The starting design was a 126-residue nanobody directed at a DUF488 family protein from Maribellus. All structures and binding outcomes described here were computed, and none came from an assay.

Target sequence: MIAIRRAYEQKSPDEVFSVFFDRLWPRGLKKQEAQWDLWMKEVAPSVELRKWFNHEIPRWEEFKLLYTRELKQKPQTLQELKKLELQHNQLTLVYAAKDRNHNHALVIKALLDCL

Starting nanobody: QVQLQESGGGLVQAGGSLRLSCAASERLSDNYSMGWFRQGPGKEREFAAAISSDDGSTYYADSVKGRFTISRDNDKNTVYLQMNSLKPDDTAVYYCAAVFSLILVGPPKEKVYTYWGQGTQVTVSS

Computed backbone of the complex, before any changes:
Amino acid sequence: MIAIRRAYEQKSPDEVFSVFFDRLWPRGLKKQEAQWDLWMKEVAPSVELRKWFNHEIPRWEEFKLLYTRELKQKPQTLQELKKLELQHNQLTLVYAAKDRNHNHALVIKALLDCL
Amino acid sequence: QVQLQESGGGLVQAGGSLRLSCAASERLSDNYSMGWFRQGPGKEREFAAAISSDDGSTYYADSVKGRFTISRDNDKNTVYLQMNSLKPDDTAVYYCAAVFSLILVGPPKEKVYTYWGQGTQVTVSS
């Protein structure tokens, strides 16, 4: 089971294991206050792709394709995330972006659901 | 597939020192953060020390702070646990553990780690 939430949201009672995967730590949160178990910034979109996307909704469809290509170049990363989901029977993907409908967590979830 | 093998355990008198080593079958320094856990007789396995891959940040259980030091040698693909001022309560099987992540978030819980070694026995006599 794969769930998604923002880093600034309170974790669900159903959450067992959670991974934060933005490149930068969320502004305003201390590490001891983190509501996630791991930080895997190596899963995040490349700096170049993140800057190009810049949260611009018209670029979302192309962002999904490009980020999917980046993730497929890192099959070990996806396999390790899948192992964590299987180990805990649950995985929550945590992201910092404000836009719930146009963020990189949706792309990762789609790929992991197909594994 | 990461395989971990601990070594360096043994019998030591109280006040003594040991250095544990954890050799890995794959390069640890690239994408893995490491930890040491221990399980004393009749007890649950507990956290001892951890080191983050990214910036080398270290974490220690309160019971070992100031006495144990975790370190890594990326060239030898090995993680060490230097144990000084050993006490009988340090008697345990010591396990090396790894997770595919550059960064640990605080002192990690056992559930964080995907890969585990077989363990090495440390016995501290009084």

Residues are numbered sequentially along each chain, not by an antibody scheme. The nanobody sat on the target mainly through CDR3. Its Val99, Ser101, Leu102, Ile103 and Val105 lay along the target stretch from Asp37 to Glu42, mostly a loop. Its Phe100, Tyr113, Thr114 and Tyr115, with Tyr32 from CDR1, met helical target residues from Gln76 to Gln87. Binder Lys111 formed a salt bridge with target Asp37 and also contacted Val16, Phe17 and His88.

Each design was made from, and compared with, the best so far, called the reference.

## Design 1: D54I + V105R

Against the starting reference, D54I + V105R lost heavily on predicted affinity. Binder Asp54 in CDR2 had made no consistent contact, while Val105 had rested on target Asp37 and Leu38. The variant could not be placed reliably, so the contacts did not show which edit was responsible.

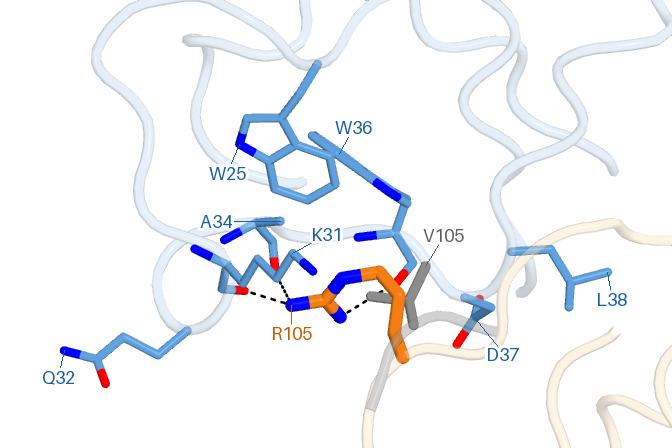
V105R near target Lys31, Asp37 and Leu38, with the old side chain gray, the new one orange and target residues blue. The close-ups each come from a single predicted structure, whose polar contacts are dashed; a bond that most other predictions lack is treated as absent in the text.

## Design 2: F100R + S101D + V105H + Y113V

Carrying F100R + S101D + V105H + Y113V, the binder was predicted to attach far less firmly. No dependable pose emerged. Binder Phe100 had lain against target Gln76, Thr77 and Glu80, and Ser101 against Leu38 and Met40. A charged aspartate beside that nonpolar pair may have been costly, though it was not tested alone.

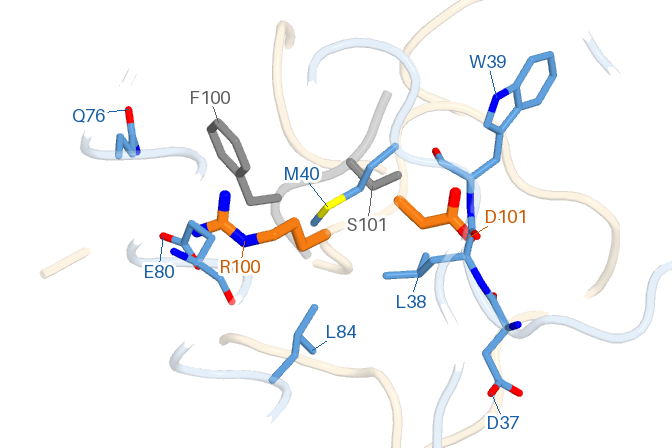
F100R + S101D laid onto the earlier pose, with target Leu38, Met40, Gln76 and Glu80.

## Design 3: V99I + T114N

The V99I + T114N variant was expected to bind less avidly than the reference. Binder Ile99 still met target Leu38, but Asn114 gave up threonine's contact with Lys83 and only grazed the helix. The backbone hydrogen bond from binder Tyr113 to target Gln87 also went, suggesting that this end of CDR3 had loosened.

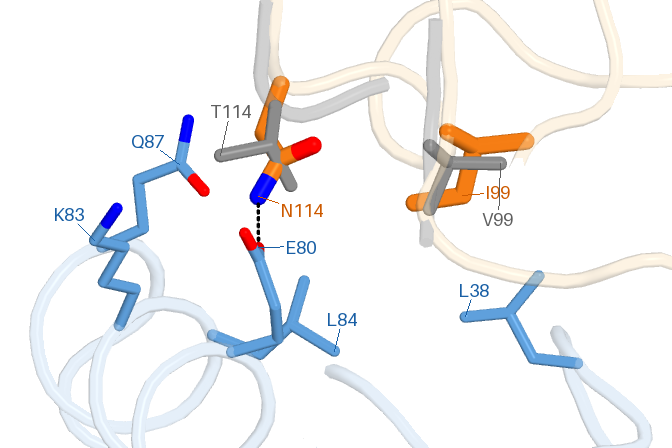
V99I + T114N with target Leu38, Lys83 and Gln87.

## Design 4: D54S + I103P

Versus the reference, D54S + I103P was modelled as the weaker binder. Binder position 54 still had no lasting contact. Pro103 touched target Leu38 instead of Trp39 and Lys41, and its neighbours Leu102 and Val105 lost their original partners. Proline restricts the backbone and may have reshaped the loop at a cost that new contacts elsewhere did not repay.

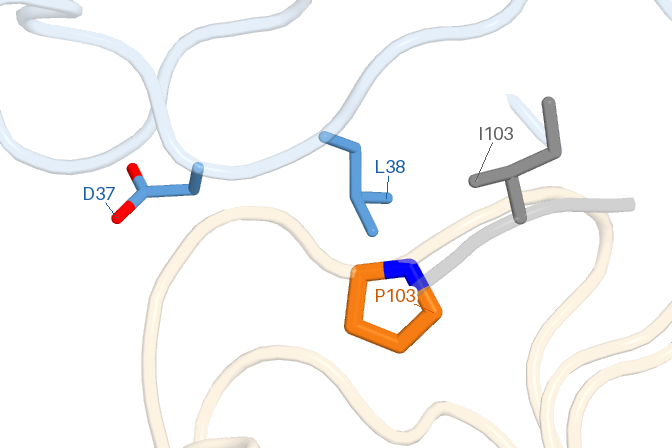
I103P beside target Asp37 and Leu38, with the old binder laid onto the new pose.

## Design 5: Y32N + I103V + L104F + Y115W

Y32N + I103V + L104F + Y115W was predicted to bind less tightly than the reference. Binder Trp115 touched target Gln79 and Lys83 but lacked tyrosine's hydrogen bonds to Glu80 and Lys83. The shorter Asn32 lost target Gln76, and Val103 made little contact, although Phe104 reached Trp39. The lost polar contacts plausibly outweighed the gains.

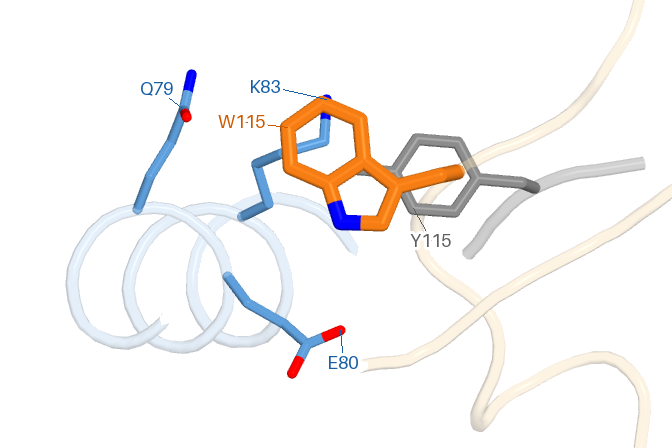
Y115W with target Gln79, Glu80 and Lys83.

## Design 6: K111S + T114E

K111S + T114E lost to the reference by a wide margin in computed affinity. Its placement was uncertain. Serine is short and neutral, so it could not reproduce the salt bridge from binder Lys111 to target Asp37. Glu114 also added a charge where threonine had touched target Lys83, and either edit could have contributed.

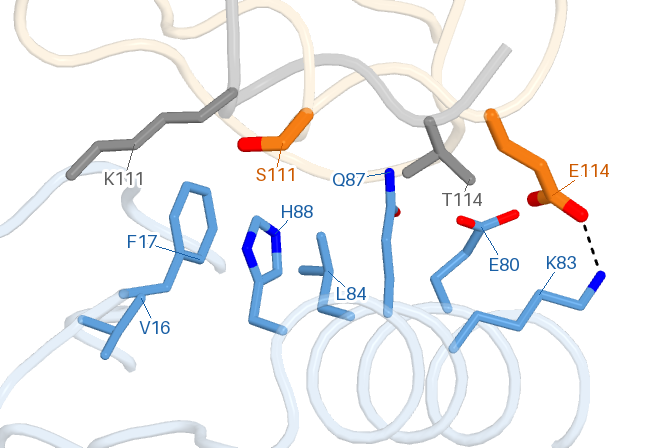
K111S + T114E with target Val16, Phe17, Lys83 and His88.

## Design 7: V112T + Y113F

With V112T + Y113F, the binder was expected to attach about as firmly, and the starting design remained the reference. Binder Thr112, similar in shape to valine, stayed on target Leu38. Phe113 kept the hydrogen bond to target Gln87, which used the binder's backbone and needed no tyrosine hydroxyl.

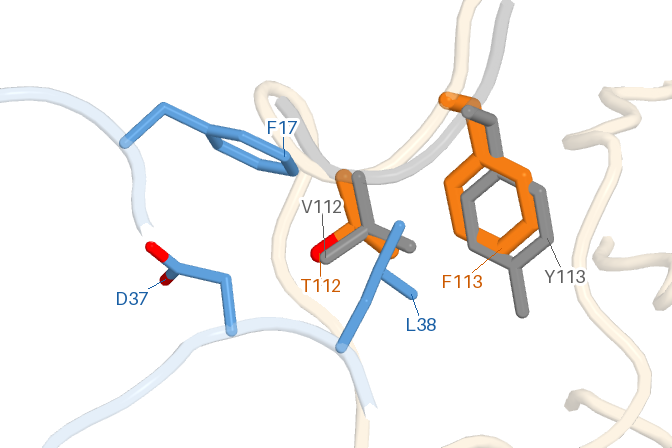
V112T + Y113F with target Phe17, Asp37 and Leu38.

## Design 8: F100Y + S101G

F100Y + S101G was predicted to bind more avidly and became the reference. Binder Tyr100 kept the ring's contacts with target Gln76, Thr77 and Glu80 and added a backbone hydrogen bond to Glu80. Gly101 made only slight contact, while neighbouring Leu102 moved from target Glu42 to the nonpolar Val19 and Leu38. Glycine's flexibility may have allowed this shift, but the edits were not separated.

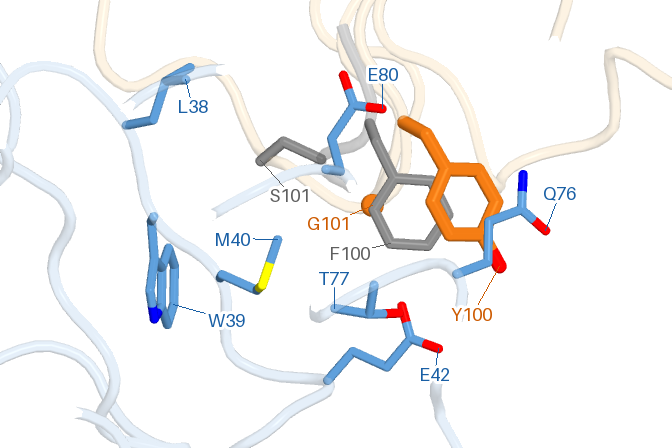
F100Y + S101G with target Trp39, Met40, Thr77 and Glu80.

## Design 9: Y32W + L102E

Y32W + L102E was modelled as the stronger binder, and both edits were carried forward. Binder Glu102 traded leucine's nonpolar contacts for a salt bridge with target Lys41, and lay against Trp39 with a hydrogen bond between their backbones. In CDR1, Trp32 rested on target Glu80, where tyrosine had only brushed Gln76. Charge pairing and the larger ring may both have helped.

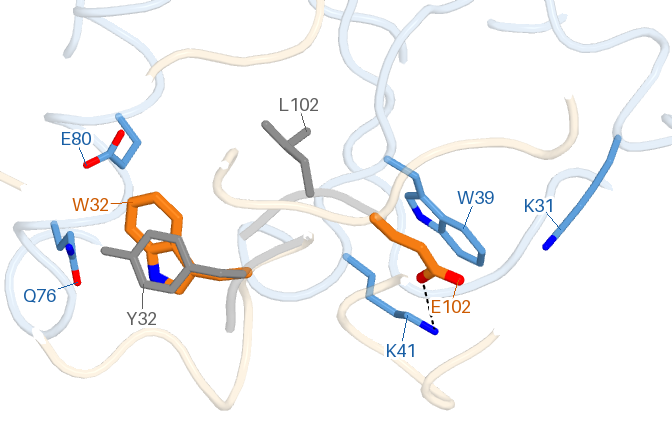
Y32W + L102E with target Trp39, Lys41 and Glu80, the old binder laid onto the new pose.

## Design 10: V99W + K111F

V99W + K111F was expected to bind much less tightly than the reference. It yielded no trustworthy pose. Tryptophan may have been too bulky where binder Val99 met target Leu38, and Phe111 could supply neither lysine's salt bridge to target Asp37 nor its hydrogen bond to the Val16 backbone.

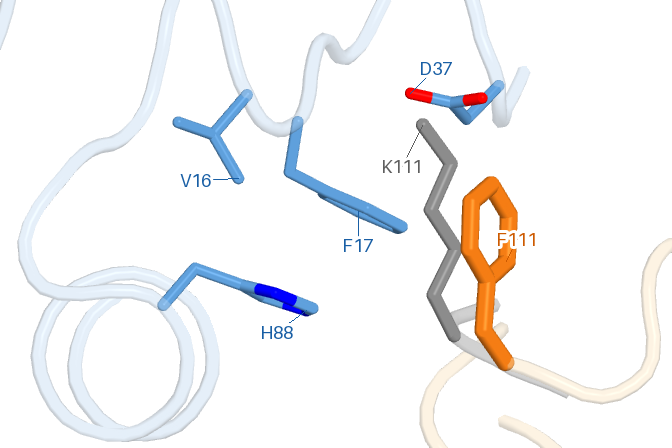
K111F with target Val16, Phe17, Asp37 and His88.

## Design 11: V105K + Y113F

V105K + Y113F won on predicted affinity and became the reference. Binder Val105 had touched target Lys31, whereas the longer lysine lay along Gln32 and donated a hydrogen bond to the Ala34 backbone. Beside it, binder Leu104 gained contacts with target Leu38 and Trp39. Phe113 simply kept its backbone bond, as in design 7, making V105K the likelier contributor, though it was not isolated.

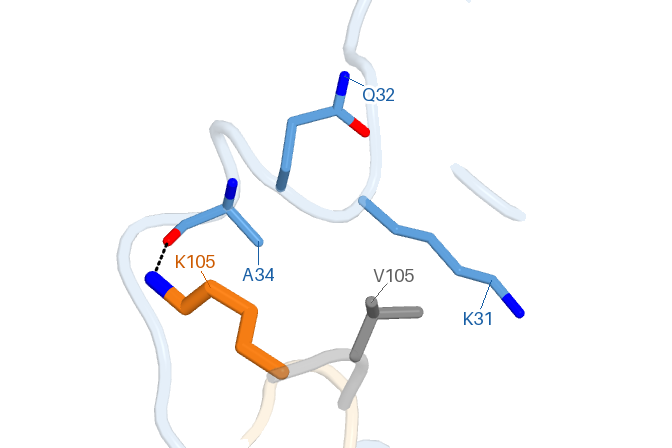
V105K with target Lys31, Gln32 and Ala34.

## Design 12: G101E + L104V + K111N + F113Y

Carrying G101E + L104V + K111N + F113Y, the binder was predicted to hold far less firmly. Its new contacts could not be established. Binder Asn111 lacked the charge that had paired with target Asp37, and Glu101 put an acid where glycine had skimmed Leu38 and Met40. Val104 also shortened a side chain that had touched target Trp25, Trp36, Leu38 and Trp39.

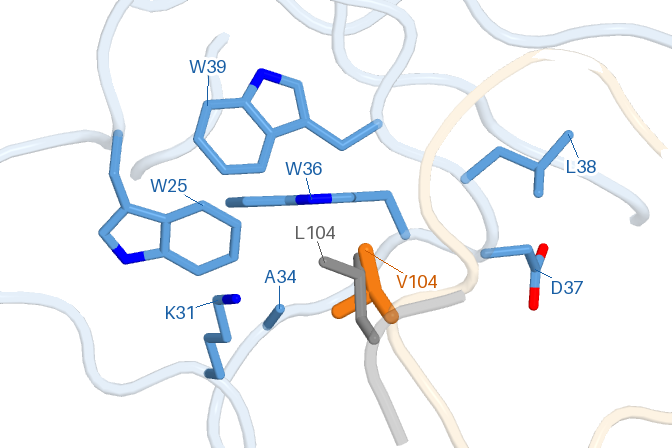
L104V with target Trp25, Trp36, Leu38 and Trp39.

## Design 13: V99I + E102D + I103V + F113L

V99I + E102D + I103V + F113L was expected to bind far less avidly than the reference. Each edit was fairly conservative, yet together they left no reliable pose. Binder Glu102 had by now been bridging target Lys31 and Lys41, and aspartate may have been too short to do so. The contacts did not explain the size of the loss.

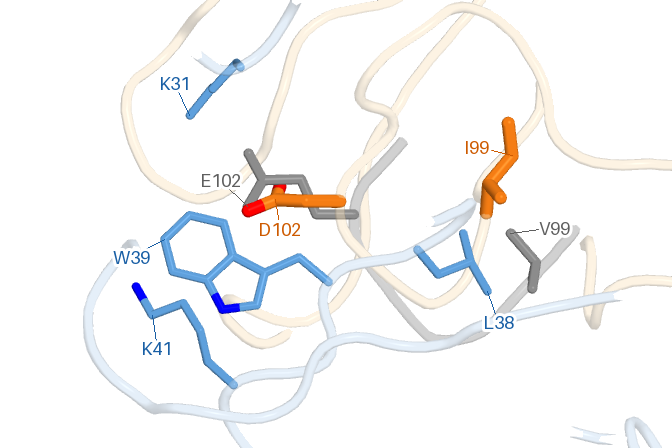
V99I + E102D with target Lys31, Leu38, Trp39 and Lys41.

## Design 14: N31H + Y100K + I103M + K111R

N31H + Y100K + I103M + K111R was modelled as about as good a binder as the reference and was not kept. Binder Arg111 preserved the salt bridge to target Asp37. Lys100 stayed on target Thr77 and Glu80 and paired with Glu42, perhaps making up for the lost ring. Binder His31 still touched Glu42, and Met103 remained peripheral.

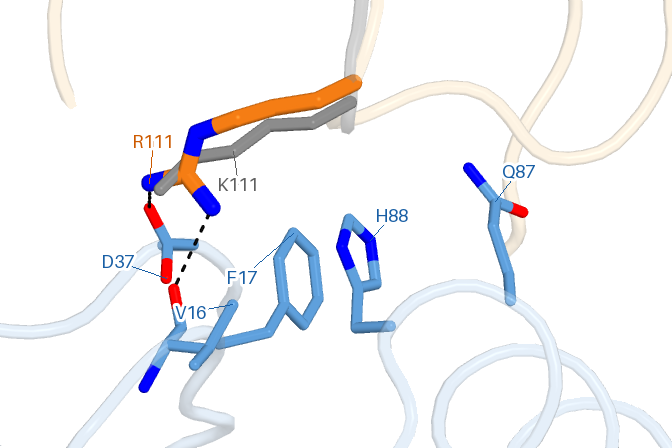
K111R with target Val16, Asp37, Gln87 and His88.

## Design 15: N31S + S53L + L104V + V112T

N31S + S53L + L104V + V112T was predicted to bind more tightly and became the reference. Binder Thr112 touched target Phe17 as well as Leu38, while Val104 kept only Trp25 and Trp39. Binder Ser31 scarcely reached the target, and Leu53 in CDR2 made no lasting contact. Lys111 even lost target Val16, Phe17 and Asp37, so the contacts did not account for the gain.

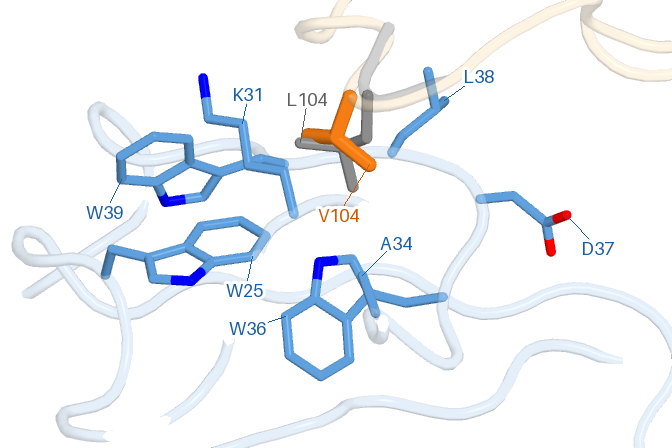
L104V with target Trp25, Trp36, Leu38 and Trp39.

## Design 16: G101F + E102I

Against the reference, G101F + E102I lost on computed affinity. Binder Phe101 reached a largely nonpolar target patch including Val19, Leu38, Met40, Leu81 and Leu84. Ile102 kept the backbone bond to target Trp39 but forfeited the salt bridges to Lys31 and Lys41, and binder Trp32 left Glu80. The added packing apparently did not cover the combined cost.

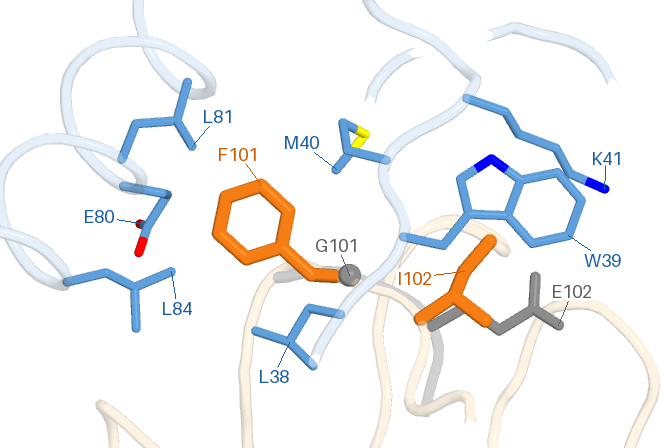
G101F + E102I with target Leu38, Met40, Lys41, Leu81 and Leu84.

## Design 17: W32Y + D54I + E102L + G106K

With W32Y + D54I + E102L + G106K, the binder was expected to attach about equally firmly, so the reference stood. Binder positions 54, 55 and 102 lost their salt bridges to the target lysines, and Lys106 found no stable partner. However, binder Tyr32 hydrogen-bonded to target Gln76 and Glu80, while Val104 gained Trp36, Leu38 and a backbone bond with Asp37. These gains may have offset the missing charge pairs.

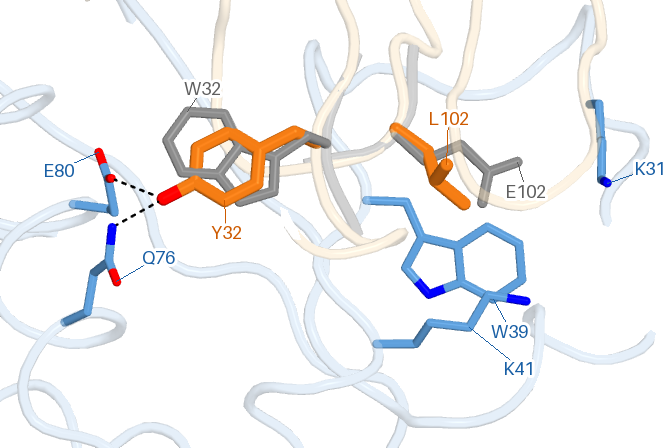
W32Y + E102L with target Lys31, Trp39, Lys41, Gln76 and Glu80.

## Design 18: Y100G + G101R + E102Q + F113Y

Y100G + G101R + E102Q + F113Y was predicted to bind much less avidly than the reference. No pose could be assigned with confidence. The edits removed the binder's ring from target Met40, Thr77 and Glu80, put a large charged residue near Leu38, and neutralised a partner of Lys31 and Lys41. Any of these could have contributed.

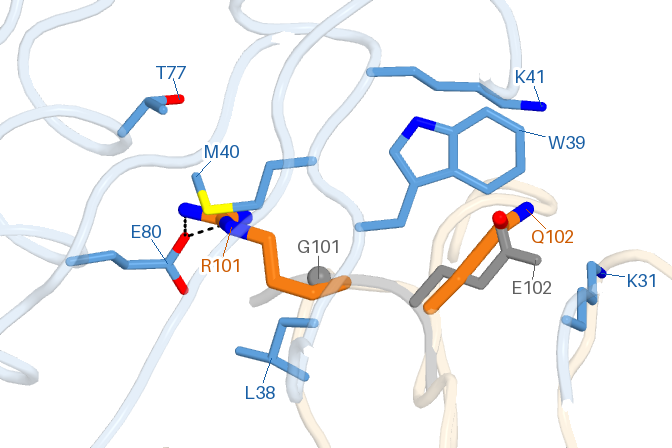
G101R + E102Q with target Lys31, Leu38, Met40 and Lys41.

## What the predictions favor

Design 15 was the best overall and was predicted to bind far better than the start. It carried N31S + Y32W + S53L + F100Y + S101G + L102E + L104V + V105K + V112T + Y113F.

Final nanobody: QVQLQESGGGLVQAGGSLRLSCAASERLSDSWSMGWFRQGPGKEREFAAAISLDDGSTYYADSVKGRFTISRDNDKNTVYLQMNSLKPDDTAVYYCAAVYGEIVKGPPKEKTFTYWGQGTQVTVSS

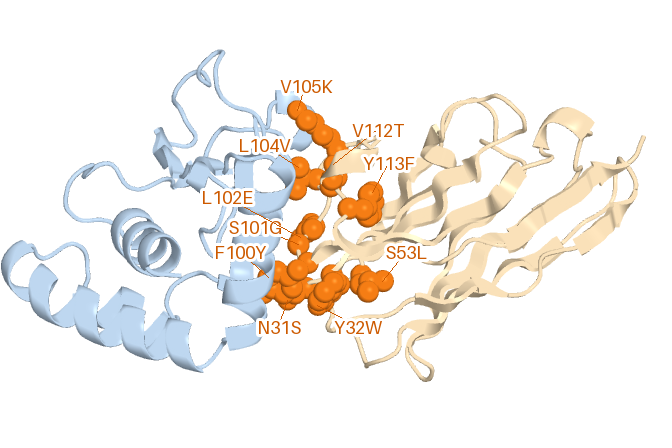
The whole final complex, with the target pale blue, the binder pale orange and side chains that differ from the start as orange spheres.

The predictions favored a CDR3 that held both the target loop around Leu38 and Trp39 and the helix around Glu80. On the helix, this meant aromatic binder residues at 32 and 100 and a hydrogen-bonding tyrosine at 115, although lysine at 100 was tolerated in one combination. Binder position 113 bonded through its backbone and accepted tyrosine or phenylalanine.

Along the loop, the favored binder had compact side chains at 99 and 112, glycine at 101, an aliphatic residue at 104 and lysine at 105. Its Glu102, supported by Asp54 and Asp55, complemented target Lys31 and Lys41, though one design that gained other contacts tied without those salt bridges.

The predictions argued against an uncharged residue at binder position 111, even though the final lysine lacked its salt bridge, and against a charged one at 101. Every design with either change fared far worse, always alongside other edits. With less evidence, they also discouraged enlarging binder Val99 or placing proline at 103.